A nanobody against a Xanthomonadales HflD homolog

The target is the high frequency lysogenization protein HflD homolog from Xanthomonadales.

Target sequence: MKDRALALAALLQALEAVTRLARQGQVPQELAEPLIASAFRIDADSTEAVYGGAAHLRVGLQLLAAHAGGQPGSSAPLARMGMNVLQVERSLAARQEMLRGLGRGIEDLAQASGHLPMLDPARLSGLGELYAQTISKLTPRVMVQGEPTVLSRSDVVLQIRALLMAAVRAAVLWRQLGGSYWDFFLRRGAIAEAARRWLRTIES

Starting nanobody, numbered sequentially along the chain: DVQLQASGGGSVQAGGSLRLSCVASQNTFRSISMGWYRQVPGSQRERVALISYWGTSYAGSVEGRFTISRDNAKNSIYLQMNNLKPEDSAVYYCRAIYSRAYWGQGTQVTVSS

Modelled complex:
Amino acid sequence: MKDRALALAALLQALEAVTRLARQGQVPQELAEPLIASAFRIDADSTEAVYGGAAHLRVGLQLLAAHAGGQPGSSAPLARMGMNVLQVERSLAARQEMLRGLGRGIEDLAQASGHLPMLDPARLSGLGELYAQTISKLTPRVMVQGEPTVLSRSDVVLQIRALLMAAVRAAVLWRQLGGSYWDFFLRRGAIAEAARRWLRTIES
Amino acid sequence: DVQLQASGGGSVQAGGSLRLSCVASQNTFRSISMGWYRQVPGSQRERVALISYWGTSYAGSVEGRFTISRDNAKNSIYLQMNNLKPEDSAVYYCRAIYSRAYWGQGTQVTVSS
Repeated sequence: MKDRALALAALLQALEAVTRLARQGQVPQELAEPLIASAFRIDADSTEAVYGGAAHLRVGLQLLAAHAGGQPGSSAPLARMGMNVLQVERSLAARQEMLRGLGRGIEDLAQASGHLPMLDPARLSGLGELYAQTISKLTPRVMVQGEPTVLSRSDVVLQIRALLMAAVRAAVLWRQLGGSYWDFFLRRGAIAEAARRWLRTIES
Repeated sequence: DVQLQASGGGSVQAGGSLRLSCVASQNTFRSISMGWYRQVPGSQRERVALISYWGTSYAGSVEGRFTISRDNAKNSIYLQMNNLKPEDSAVYYCRAIYSRAYWGQGTQVTVSS
């Protein structure tokens, strides 16, 4: 459960970052950076190492504890968006040619931009374009609501798509760790406790 | 815990082929990534081929000659090695990441000129 909770925290944090970006045109670097980095970490040695350490997912862990516990700070739109991403991941898992195209695209992007900061526009645009060419064509679509003037900016749309790629990455991880929809009906208390244990571990 | 059993190594002349197998004690579809690494004495292990959630990747020195594949029904991954060269001689290790990294026992590949 501990590793599944970390993956769900990453999913919620990515979607929180998408929400802030769609409404405000910007998102804190520390919120987004570990998620974008995870898309390039195809060879991490542990679940935690995918995100460079659990401390980077503090916001996601707080959101997970609130949503799994039914406490203040939870959001039905955020939870619904999370479920949509899990469904999109299921569609992606059945599309082996699309997965191969994503893998080649990620490696090409990593090679071309390996010296750049993780949130450099070239990296974000590259991930956003990969998402648009692949995952955006799947059903269901992940609908992002926000300010129309913000969402008319192509640089914002590409950043949102890059974060949605990271959200899908977290969904893949969750399923690979044995995650199922039964967790949300039968194990919500265990999910919330796992999130709180992570939060205690990362606070000094 | 996960156990990985690698096999299929041996001796072959340059230009020959070998197929390595790695059997996992858990379903291979549940791994974050699975791959093959190789090591010559006195050097660090190097990545040869990888299956991840985004697909397959290869070291430049083996691209076009080696193919990694997965059979989830048999909980196995494979490395088809074609057009082998003497520099491909090494101990080959399979690796799988579930919650943490697991390594198989090595299998020796020797390519004679």

None of these binders has been made or assayed, and every structure and effect on binding is a computed prediction.

The L50H variant's predicted grip on the target is far looser than the starting design's. The binder's L50, in CDR2, rests against target residues I42 and D43, whereas the histidine variant cannot be placed with confidence. A polar ring is probably a poor replacement for an aliphatic side chain beside I42.

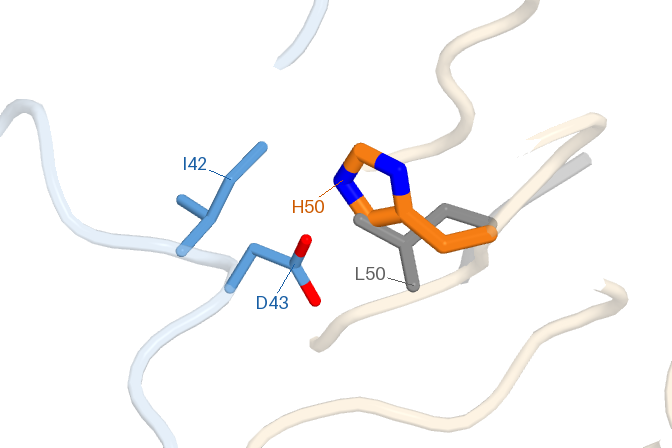
L50H beside target I42 and D43, with the old side chain in gray, the new one in orange and target residues in blue. Throughout, dashed lines are the polar contacts of just the one model drawn; the text counts only contacts that most of the models share.

A101N, in the binder's CDR3, sends predicted binding sharply down against the incumbent, still the starting design. A101 shares a backbone-to-backbone hydrogen bond with target D45, and with asparagine no reliable complex emerges. That bond needs no particular side chain, so the contacts leave the loss unexplained.

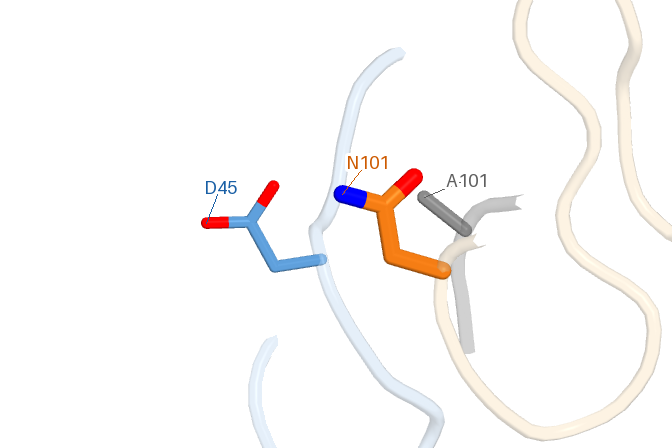
A101N and target D45.

As for R95T, the binder is expected to bind much worse. In CDR3, R95 forms salt bridges with D43 and D45 on an acidic target loop. Threonine is too short and lacks the charge to replace them, which plausibly explains why the variant's position on the target is uncertain.

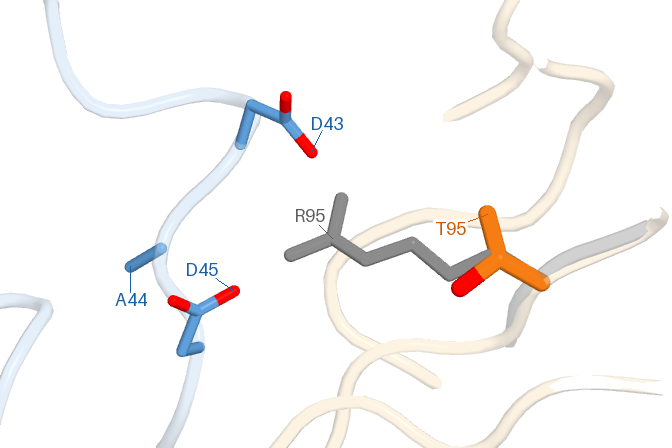
R95T, laid onto the earlier pose, with target D43, A44 and D45.

Judged against the incumbent, the F29Y variant's modelled hold is firmer. In CDR1, F29 only grazes target Q176, while tyrosine lies against both R175 and Q176. Its hydroxyl may make the ring a better neighbor for these polar residues. Other contacts shift too: binder S33 and T56 gain hydrogen bonds to the target's I42 backbone and E107, while binder Y37 loses one to D43. The variant becomes the incumbent.

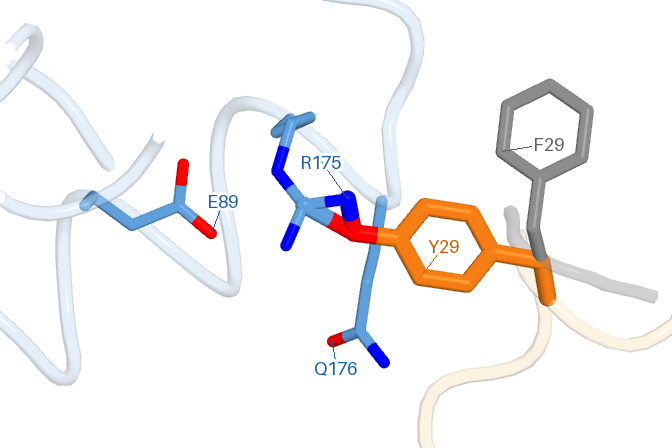
F29Y with target E89, R175 and Q176.

With R30V, S31H and L50I together, the predicted grip is far looser than before. In the incumbent, CDR1 residues R30 and S31 meet target Q176, through packing and a backbone hydrogen bond respectively, and L50 touches target D43. The variant has no dependable binding geometry, and the loss cannot be assigned to any single substitution.

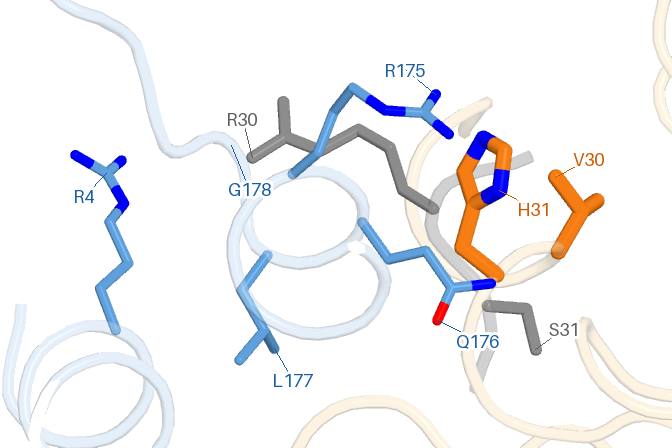
R30V and S31H, laid onto the earlier pose, near target R175, Q176 and L177.

S57T, in CDR2, brings computed binding down relative to the incumbent. Serine scarcely reaches target I42, and threonine leans on target E107. However, the binder's neighboring T56 loses its hydrogen bond to E107, and Y53 shifts from target L99 to R169. The added methyl group may unsettle the loop at a cost greater than the new contacts repay.

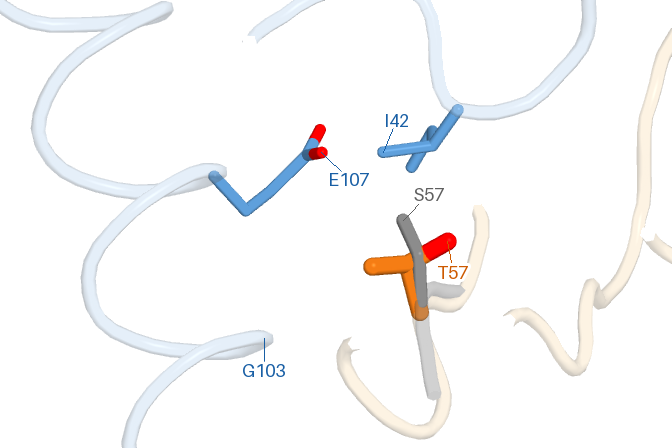
S57T with target I42, G103 and E107, the old binder laid onto the new pose.

As for L50V, the binder is predicted to bind about as well as before, and leucine stays. Valine keeps the contact with target D43. Nearby, binder Y37 regains its hydrogen bond to D43 while binder R47 loses a salt bridge to it, among other exchanges that seem to cancel. Set beside histidine, valine suggests that aliphatic character matters more here than exact length.

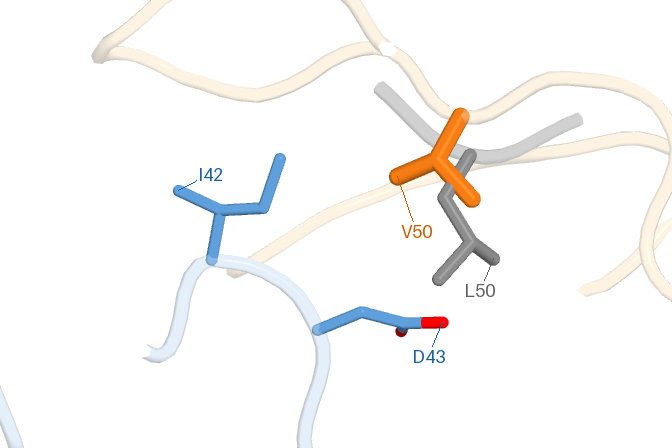
L50V with target I42 and D43.

Judged against the incumbent, the T56R variant's modelled hold is neither firmer nor looser. This CDR2 position trades a hydrogen bond with target E107 for a salt bridge, while binder R30 comes away from target Q176. A charge pair need not outdo a neutral hydrogen bond, since both partners must shed water and a long side chain must give up its freedom. Threonine is retained.

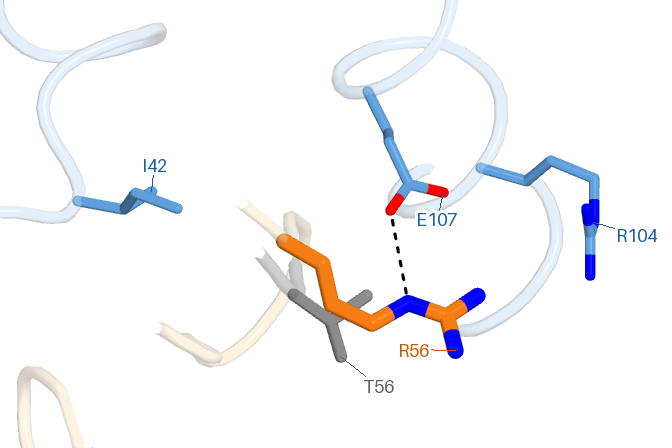
T56R with target I42, R104 and E107.

The variant combining S33T, I97L and A101I has a far tighter predicted grip than before. In CDR1, T33 preserves the serine's hydrogen bond to the backbone of target I42. In CDR3, L97 spreads over target A44, D45 and S46, where isoleucine met only D45, and I101 settles against D45, which alanine by now hardly touched. Binder R95 also gains a hydrogen bond to the A44 backbone. A closer fit around this target loop is the likely reason, though no one substitution can claim the gain. All three pass into the new incumbent.

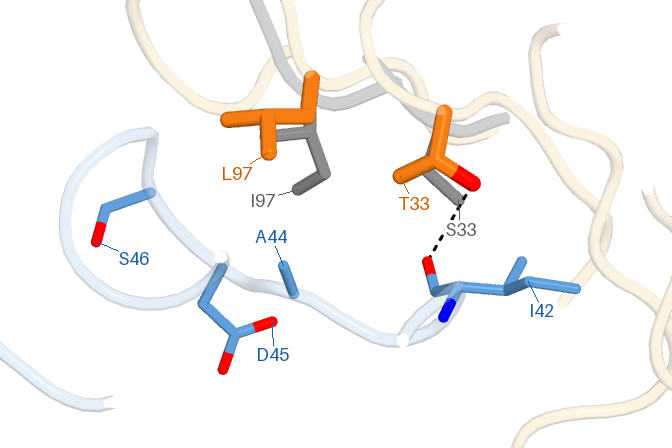
I97L and S33T with target I42, A44, D45 and S46.

I32L, L97R and S99F together drive expected binding steeply down from the incumbent's. The binder's I32, in CDR1, sits against target T47 and L173, L97 covers target A44 to S46, and S99, in CDR3, just brushes target D3. No trustworthy complex is found for the variant. An arginine near an acidic loop is evidently no guarantee of a gain, but the three effects cannot be separated.

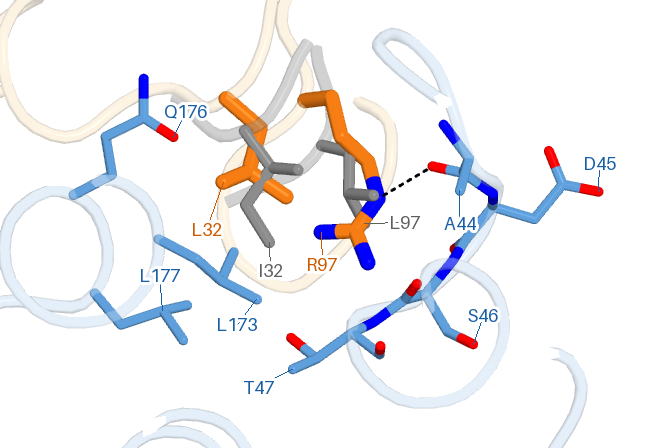
L97R and I32L near target A44, D45, S46, T47 and L173.

As for I101T, the binder is predicted to bind worse. Isoleucine packs against target D45, and threonine replaces that packing with a hydrogen bond to the D45 backbone. Together with the asparagine result, this suggests that position 101 prefers a nonpolar side chain, even though its partner is an aspartate.

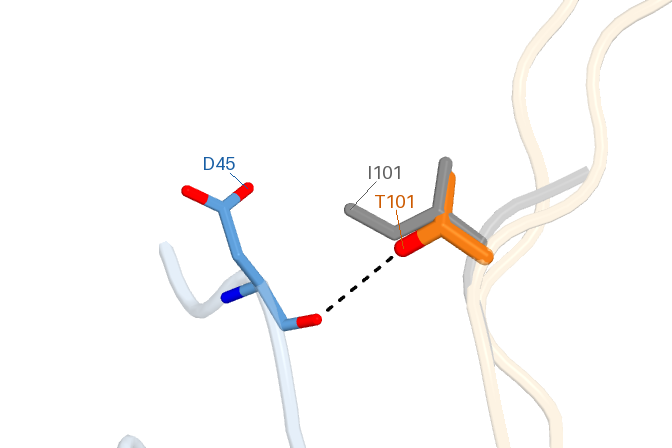
I101T and target D45.

Judged against the incumbent, the G55E variant's computed hold is essentially unchanged, and it is not adopted. This CDR2 glycine makes only glancing contact with target I42 and E107. Glutamate lies against target I106 and E107, while binder R95 loses its bond to the A44 backbone. Repulsion between the two glutamates may offset the added contact.

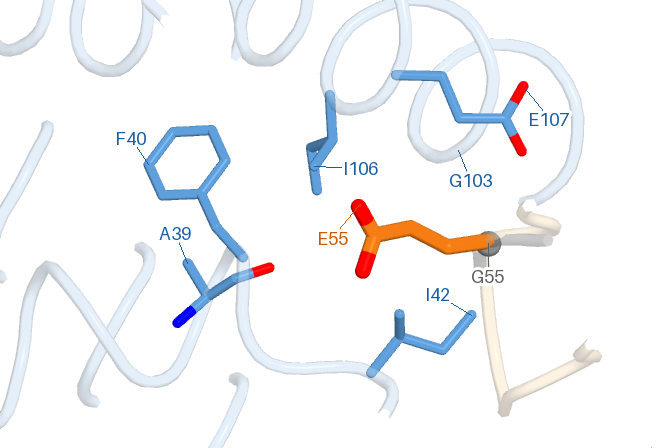
G55E near target I42, G103, I106 and E107.

The Y29G variant's predicted grip is much looser than before. The binder's Y29 lies on target R175 and hydrogen-bonds to Q176 through its backbone, and with glycine the binding mode is in doubt. Removing the ring takes away packing and probably loosens CDR1 as well, a support that either phenylalanine or tyrosine could provide.

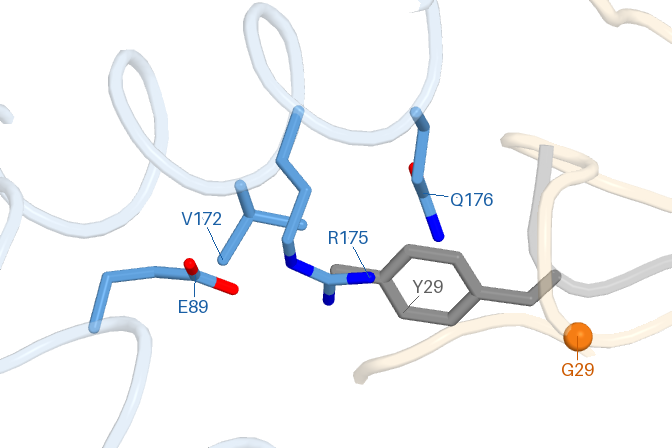
Y29G with target E89, V172, R175 and Q176.

W54V, in CDR2, takes modelled binding far below the incumbent's. The tryptophan nestles among target L99, L102, I106, M165 and R169, a largely hydrophobic patch on the helices. Valine reaches only L102 and G103, and new contacts between binder T33 and target D43 do not compensate. The site appears to need bulk as well as hydrophobicity.

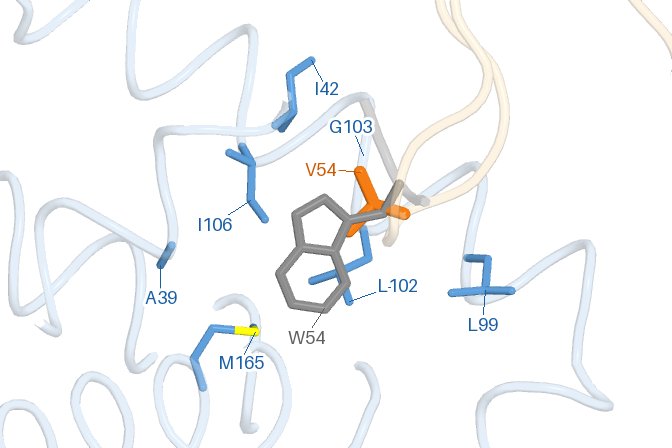
W54V with target L99, L102, G103, I106 and M165.

As for G55S, the binder is expected to bind better, and this variant becomes the incumbent. Serine rests on target E107, which glycine hardly reached, and the adjacent binder W54 adds packing on target A39. Binder R95 loses its bond to the A44 backbone, as it does with G55E. The comparison suggests that a small neutral side chain gains contact here without the penalty of like charges.

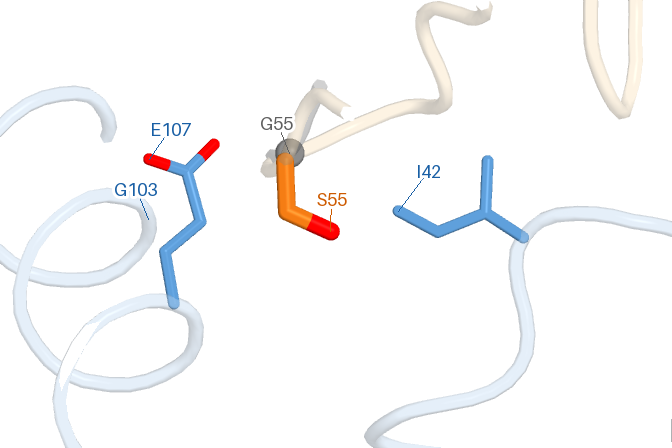
G55S with target I42, G103 and E107.

Judged against the incumbent, the Y53P variant's predicted hold is far looser. In CDR2, Y53 lies against target L99 and V172 and hydrogen-bonds to R175, and proline keeps only the V172 contact. Next door, binder W54 loses both its packing and its hydrogen bond with target A39, although it gains a backbone bond to G103. Proline probably does double harm, removing a ring and constraining the loop that presents the tryptophan.

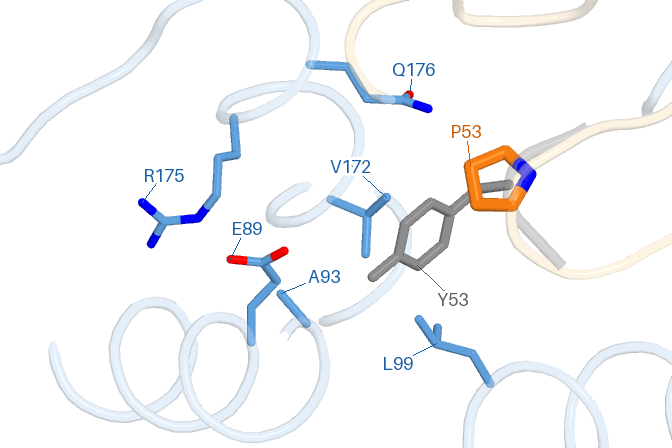
Y53P with target L99, V172 and R175.

The T33V variant's modelled grip is no tighter or looser than before, so threonine remains. Valine has nearly the same shape but no hydroxyl, and it packs against target I42 instead of bonding to its backbone. Binder S52 loses its own contact with I42. The hydrogen bond seems replaceable by a nonpolar contact.

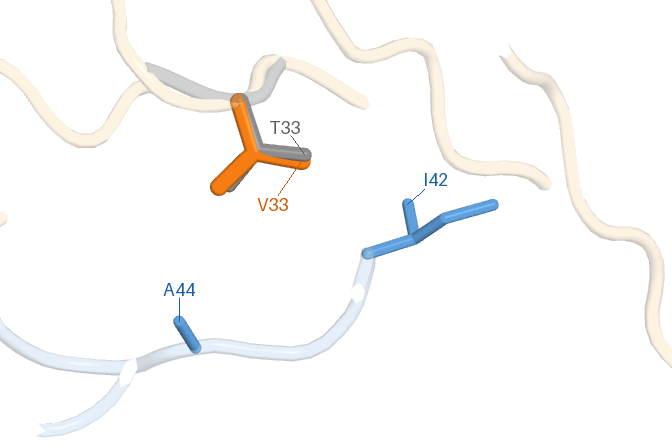
T33V with target I42 and A44.

R95K leaves predicted binding level with the incumbent's, and arginine is kept. Lysine preserves the salt bridge to target D45, although binder R30 again slips off target Q176. Given the large loss with threonine, this position appears to require a long, positively charged side chain of either kind.

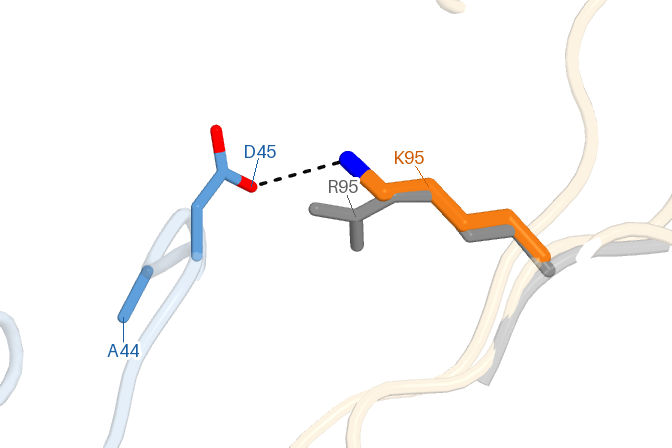
R95K with target A44 and D45.

The best design overall carries F29Y, S33T, G55S, I97L and A101I. It is predicted to bind far better than the starting nanobody, and its interface is modelled with confidence.

Final sequence: DVQLQASGGGSVQAGGSLRLSCVASQNTYRSITMGWYRQVPGSQRERVALISYWSTSYAGSVEGRFTISRDNAKNSIYLQMNNLKPEDSAVYYCRALYSRIYWGQGTQVTVSS

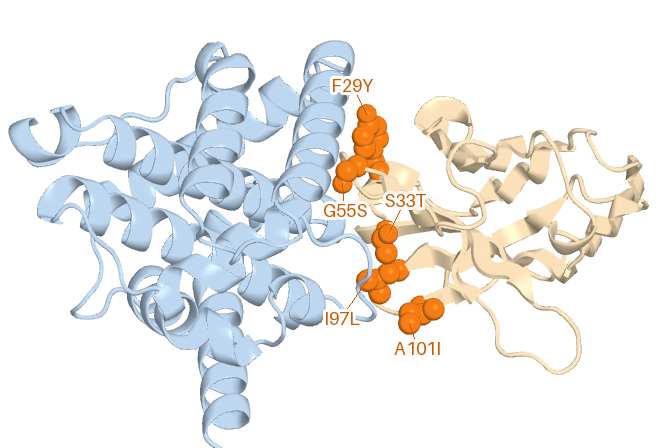
The whole final complex, with the target in pale blue, the binder in pale orange and the side chains that differ from the start as orange spheres.

On the target's helices, the predictions favor large aromatic side chains from the binder: W54 in the patch around L99, L102, I106 and M165, Y53 against L99, V172 and R175, and Y29 beside R175 and Q176. Near target E107 they favor serine at binder positions 55 and 57, with threonine or arginine at 56.

Along the target loop from I42 to S46, they favor a positive charge at binder position 95 to pair with D45, surrounded by aliphatic packing: leucine or valine at 50, isoleucine at 101, and leucine at 97, the last supported only in combination. Threonine and valine serve about equally at 33. The changes to avoid, by these predictions, are stripping the rings from positions 29, 53 or 54, removing the charge at 95, and placing histidine at 50, threonine at 57 or a polar side chain at 101.